Biochemist: The target is UPF0102 protein AX767_08530 from Comamonadaceae, with this sequence: MGFLQNNNRTAGSATTTTTKQRGDAAEDAALAHLQDAGLVLVARNYRTPGRGGGEIDLIMRDPRDGTLAFVEVRQRASGTHGGAGGSITHVKQRRIVFAARHYLGRLRSLPPCRFDVVLVEAGTIEWLQGAFDAG

The starting design is an 80-residue minibinder: MSEEEKLKKKQKEFLKEFRKLKKEVEKKLETDPEFTEGMAELIRKLLKEMEEFIENAEDVEDAEVYFEHAKEQMEDILSR

Modelled complex:
Amino acid sequence: MGFLQNNNRTAGSATTTTTKQRGDAAEDAALAHLQDAGLVLVARNYRTPGRGGGEIDLIMRDPRDGTLAFVEVRQRASGTHGGAGGSITHVKQRRIVFAARHYLGRLRSLPPCRFDVVLVEAGTIEWLQGAFDAG
Amino acid sequence: MSEEEKLKKKQKEFLKEFRKLKKEVEKKLETDPEFTEGMAELIRKLLKEMEEFIENAEDVEDAEVYFEHAKEQMEDILSR
Repeated sequence: MGFLQNNNRTAGSATTTTTKQRGDAAEDAALAHLQDAGLVLVARNYRTPGRGGGEIDLIMRDPRDGTLAFVEVRQRASGTHGGAGGSITHVKQRRIVFAARHYLGRLRSLPPCRFDVVLVEAGTIEWLQGAFDAG
Repeated sequence: MSEEEKLKKKQKEFLKEFRKLKKEVEKKLETDPEFTEGMAELIRKLLKEMEEFIENAEDVEDAEVYFEHAKEQMEDILSR
């Protein structure tokens, strides 16, 4: 029982939820969705160092065949079009691919892998498997 | 010395050492049967990208971070 669960939180609707808190909630929801689909978490917030480095929100493994899914989680306001919301910029794709190569370069052998996007929009989740490739 | 001159000097130093290690890694990729063609090609792409990060770093701190990270990865590959 949290102290404070309490109803003191109803006044908290006047307290703005930060962009970081909303992004963390979206990543938590995406993770739960992927785990319910049978994937296993390998790493969260994987980064190479430096301001220009790469970053991957979630690295998941499918235990059925060992495939690694490098997952980008995106949160959008309701009502935006899903097609444009499913694509990410070439700059962002290159950063994700770089981080993935960095991660894969640490392994002794190269498993199958793919790049996924999870869109979190107003309580719904759309999972786009293989949304882009290493190009 | 200006910040730009300091950066260029550091990049030159880091790239010299990076390229020295890169040659050792490339030789290992060519001769060691533990590395499959797919893994060797992945590592070659990674080496190219790491070199570009060092070359295009915006300040000395980033250049040093990129170089030290690249060195660690190359030394790990060489130890396999």

Where do they meet?

Structural biologist: Binder helices 2 and 3 lie against a target helix carrying F98, R101 and H102, and against two target loops, around R51 and L110. Every structure and change in binding here is a prediction rather than a measurement.

Biochemist: What do G38A and F53K do together in helix 2?

Structural biologist: The mutant scores far below the parent sequence. Binder G38 grazes target L110, while binder F53 rests on target G52, G53 and F98. The mutant cannot be placed reliably, and neither edit can be blamed separately.

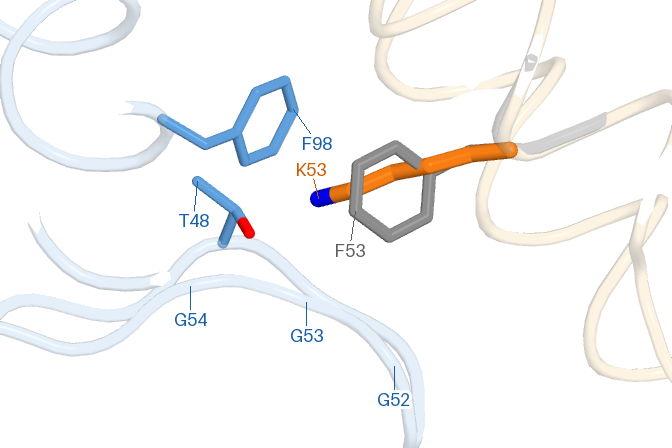
F53K overlaid on the parent pose near target G52, G53 and F98, with the old side chain gray, the new one orange and target residues blue. The close-ups each come from a single predicted structure, whose polar contacts are dashed; the description keeps to bonds found in a majority of the models.

Biochemist: And D62E, in helix 3?

Structural biologist: A large predicted loss. Binder D62 lies against target R51 and forms a salt bridge with it. Glutamate keeps the charge but leaves the pose uncertain, suggesting that reach matters.

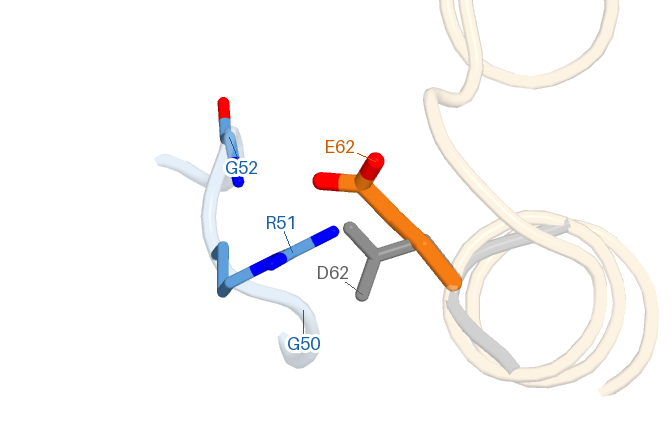
D62E overlaid on the parent pose near target R51.

Biochemist: What about D62N?

Structural biologist: It is predicted to destabilize the complex greatly. Asparagine still touches target R51 but cannot form the salt bridge, and binder M39 loses contact with target L110. Position 62 seems to need charge as well as the right length.

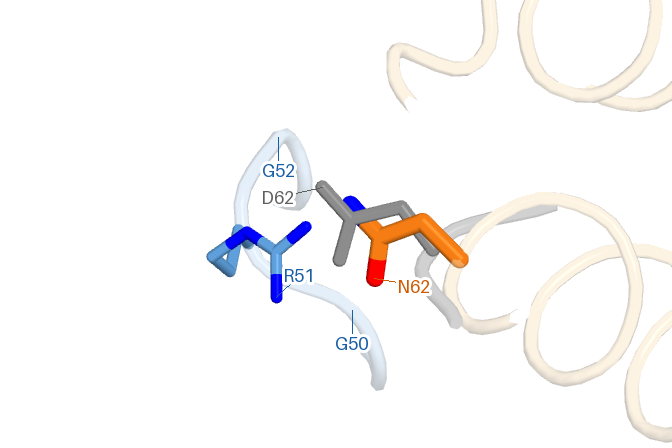
D62N beside target G50, R51 and G52.

Biochemist: How does M50K fare in helix 2?

Structural biologist: It scores far below the parent sequence. Binder M50 offers a nonpolar surface to target F98. Lysine gives no dependable pose, perhaps because its charge is costly to bury.

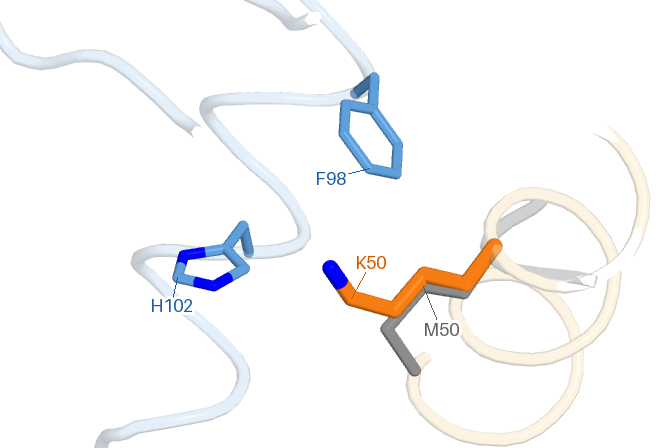
M50K overlaid on the parent pose near target F98 and H102.

Biochemist: And Q73K, in helix 3?

Structural biologist: That brings a predicted loss. Binder Q73 hydrogen-bonds to target H102, whereas lysine bonds to that residue's backbone. The added positive charge may sit poorly on this arginine-rich helix.

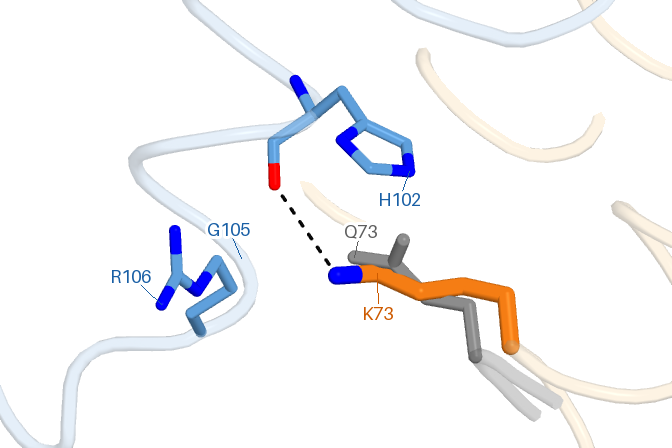
Q73K beside target H102, G105 and R106.

Biochemist: What happens with L46I, in helix 2?

Structural biologist: The predicted loss is large. Binder L46 nestles among target F98, R101 and H102, and the mutant's placement is uncertain. Isoleucine is similarly hydrophobic but branches closer to the backbone, so shape probably matters here.

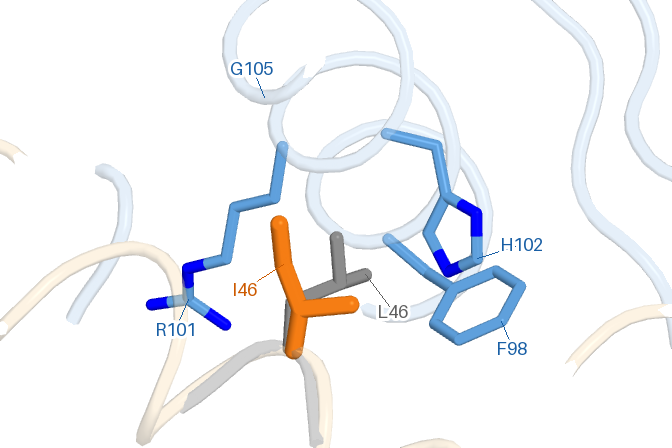
L46I beside target F98, R101 and H102.

Biochemist: How about F53Y?

Structural biologist: It scores far below the parent sequence. Tyrosine keeps phenylalanine's contacts with target G52 and F98, loses target G53, and adds a hydrogen bond to the G52 backbone. Those changes don't explain so large a drop.

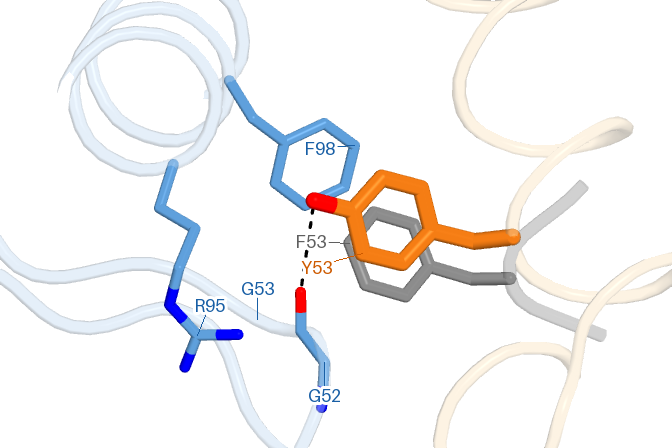
F53Y beside target G52, G53 and F98.

Biochemist: What does D62Y do?

Structural biologist: It is predicted to destabilize the complex severely. A bulky neutral ring replaces the carboxylate paired with target R51, and no trustworthy pose emerges. That again suggests a need for a short acid.

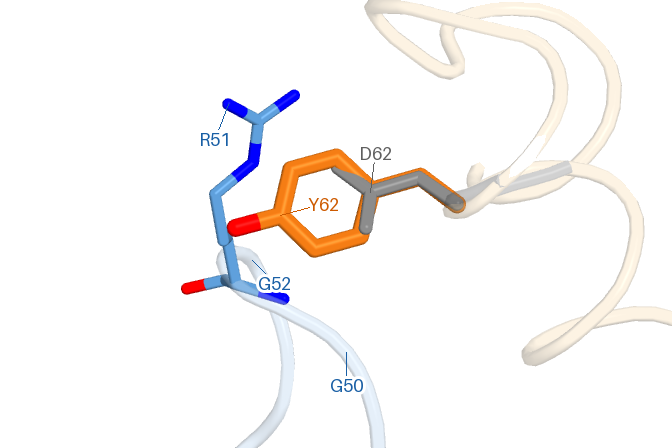
D62Y overlaid on the parent pose near target R51.

Biochemist: And F53P?

Structural biologist: A large predicted loss. The ring resting on target G52, G53 and F98 is gone, and the binding geometry is unresolved. Proline lacks a backbone amide hydrogen and may distort helix 2.

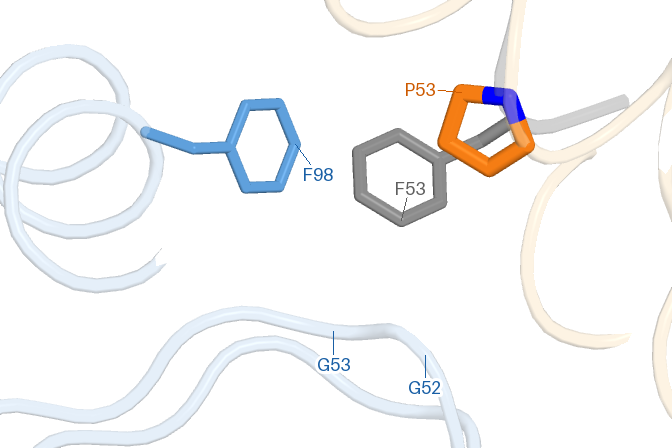
F53P overlaid on the parent pose near target G52, G53 and F98.

Biochemist: What about M39F, in helix 2?

Structural biologist: This mutant scores above the parent sequence and takes its place. Methionine touches target S109 and L110; phenylalanine instead lies on target G105, where the absence of a side chain may let a flat ring approach the helix. Binder E49 also stops resting against target R101, though their salt bridge remains.

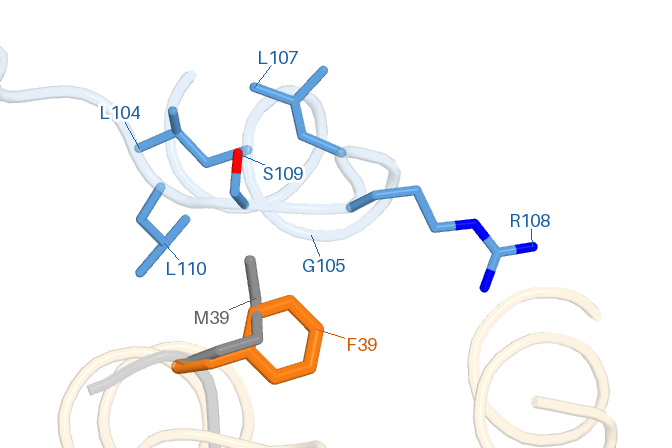
M39F beside target G105, S109 and L110.

Biochemist: With F39 in place, what does F53E do?

Structural biologist: It scores about level with the parent sequence and is not kept. Phenylalanine now touches target G52 and F98, and glutamate retains only F98. The aromatic ring appears dispensable in this background.

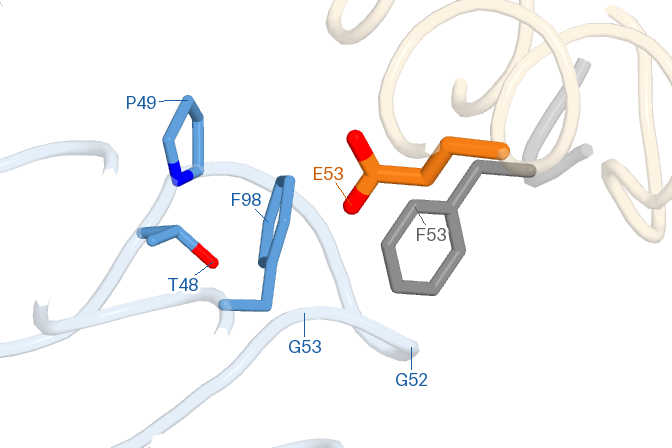
F53E beside target G52 and F98.

Biochemist: And R80Y, at the binder's C-terminus?

Structural biologist: The predicted loss is large. Binder R80 hydrogen-bonds to the backbone of target G105 and L107 and touches target R108 despite their like charges. Tyrosine keeps the G105 bond and R108 contact but loses L107, while binder L42 loses target R101. Arginine's multiple hydrogen-bond donors may suit the backbone carbonyls at this helix end.

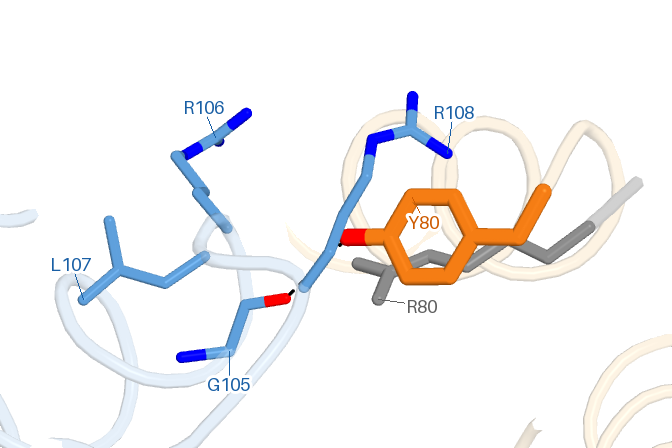
R80Y beside target G105, L107 and R108.

Biochemist: What about L42D in helix 2, with E58R in the following loop?

Structural biologist: Together they score far below the parent sequence. Binder L42 contacts target R101, L104 and L110, and binder E58 only brushes target R51. With the pose uncertain, either an acid beside leucines or an arginine near R51 could be responsible.

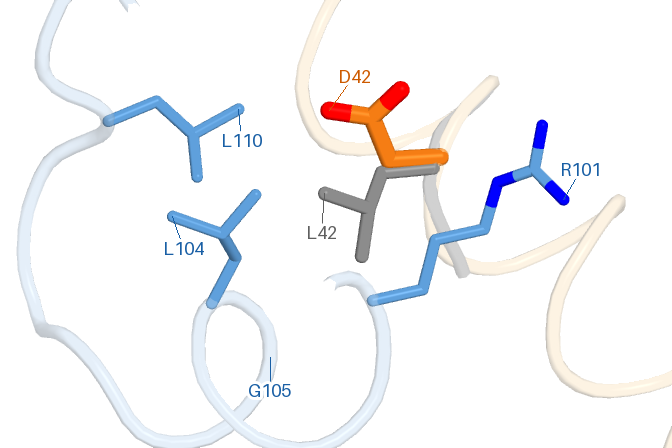
L42D overlaid on the parent pose near target R101, L104 and L110.

Biochemist: How do F39H and K45Y fare in helix 2?

Structural biologist: The pair is predicted to destabilize the complex greatly. Binder F39 covers target G105, and binder K45 leans on target R101 despite their shared charge. One edit adds polarity and the other bulk, but no reliable pose results, and their effects cannot be separated.

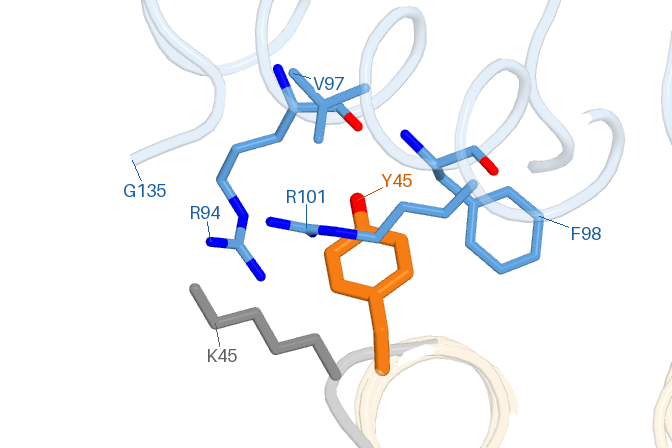
K45Y overlaid on the parent pose near target V97, F98 and R101.

Biochemist: And R80W?

Structural biologist: It scores far below the parent sequence. Its placement is doubtful, and a rigid indole probably cannot reproduce arginine's bonds to the backbone of target G105 and L107.

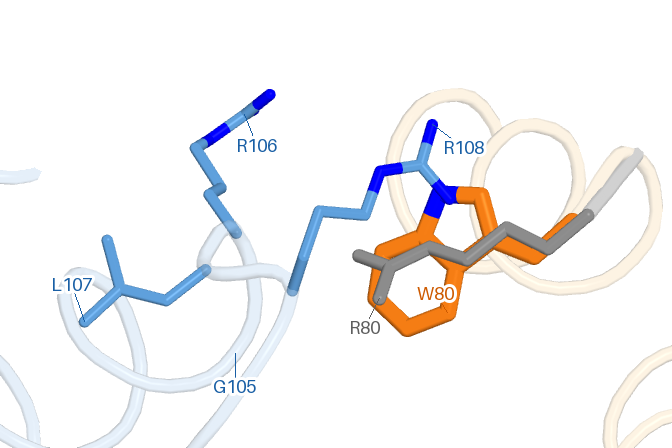
R80W overlaid on the parent pose near target G105, L107 and R108.

Biochemist: What about E49K with M50K, both in helix 2?

Structural biologist: A large predicted loss. Binder E49 forms salt bridges with target R94 and R101, and both original residues touch target F98. The mutant has no convincing pose. Lysine at 49 could repel the arginines, but M50K alone already scores far below the starting design.

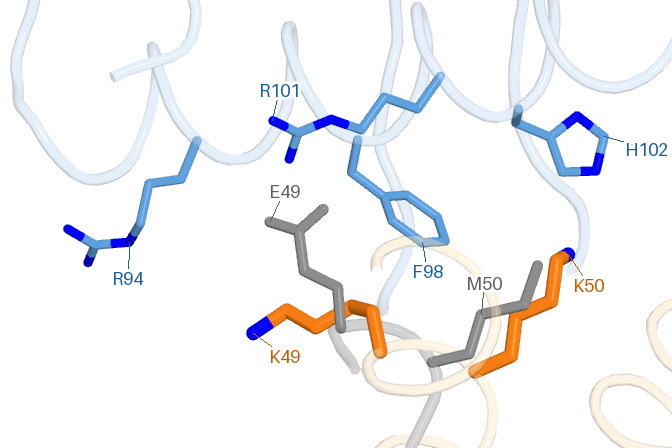
E49K and M50K beside target R94, F98 and R101.

Biochemist: What about L42N with E49M?

Structural biologist: They give a predicted gain, and this mutant becomes the parent sequence. Binder N42 keeps leucine's contacts with target R101, L104 and L110 and adds hydrogen bonds to R101, including its backbone. Binder M49 gives up the salt bridges but still touches target F98, while binder R80 stops resting on target R108. The new bonds or a more nonpolar neighbour for F98 may help; neither edit is isolated.

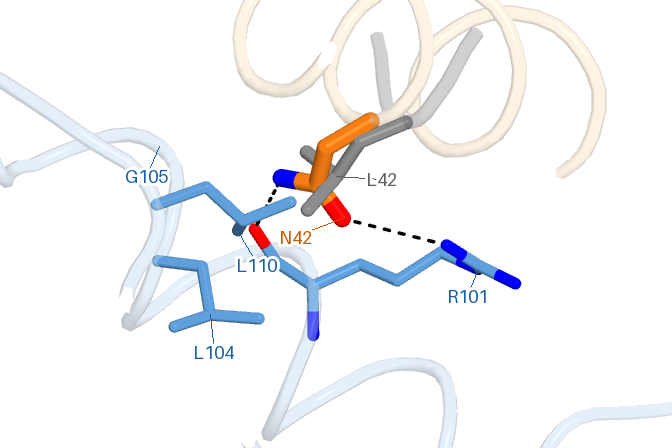
L42N beside target R101, L104 and L110.

Biochemist: And F53N?

Structural biologist: It is predicted to stabilize the complex and is carried forward. Asparagine trades the ring's contacts with target G52 and F98 for a hydrogen bond to target R94, and the backbone of binder M49 also bonds to R94. Engaging that arginine may be worth more than the ring here.

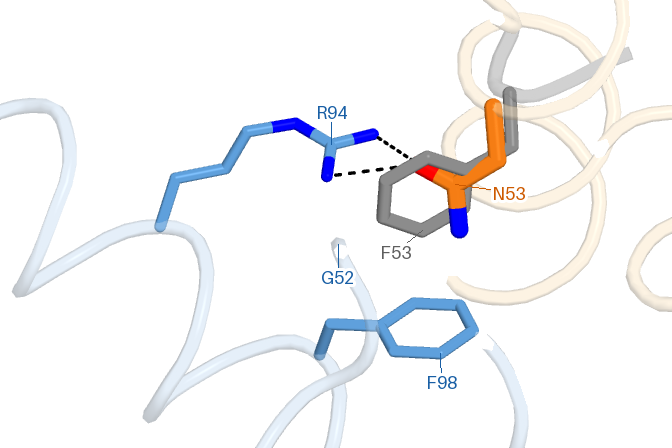
F53N beside target G52, R94 and F98.

Biochemist: Which design is best overall?

Structural biologist: The one carrying M39F, L42N, E49M and F53N, which scores far above the start and has a confidently predicted interface: MSEEEKLKKKQKEFLKEFRKLKKEVEKKLETDPEFTEGFAENIRKLLKMMEENIENAEDVEDAEVYFEHAKEQMEDILSR

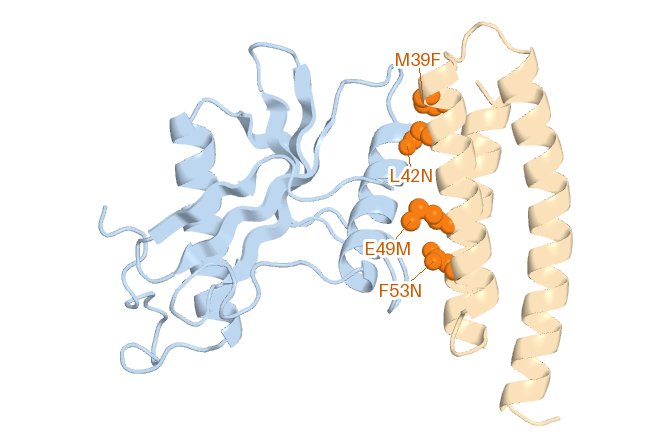
The final complex, with the target pale blue, the binder pale orange and side chains that differ from the start as orange spheres.

Biochemist: So what does this target want from a binder?

Structural biologist: The predictions favor nonpolar side chains around target F98, supplied by binder L46, M49 and M50, and a flat hydrophobic ring at binder 39 over target G105. Polar partners surround that patch: binder N42 bonds to target R101, binder E52 and N53 engage target R94, and binder H69 bonds to target H102. Binder D59 and D62 pair with target R51, binder V65 and Y66 lie along that same loop, and binder R80 holds the backbone of target G105 and L107.

In the binder, they favor keeping aspartate at 62 and leucine at 46, where even close relatives bring large predicted losses. They argue against lysine at 50 or 73, tyrosine or tryptophan at 80, and proline or tyrosine at 53, where a small neutral amide does best, though the alternatives sit in different backgrounds.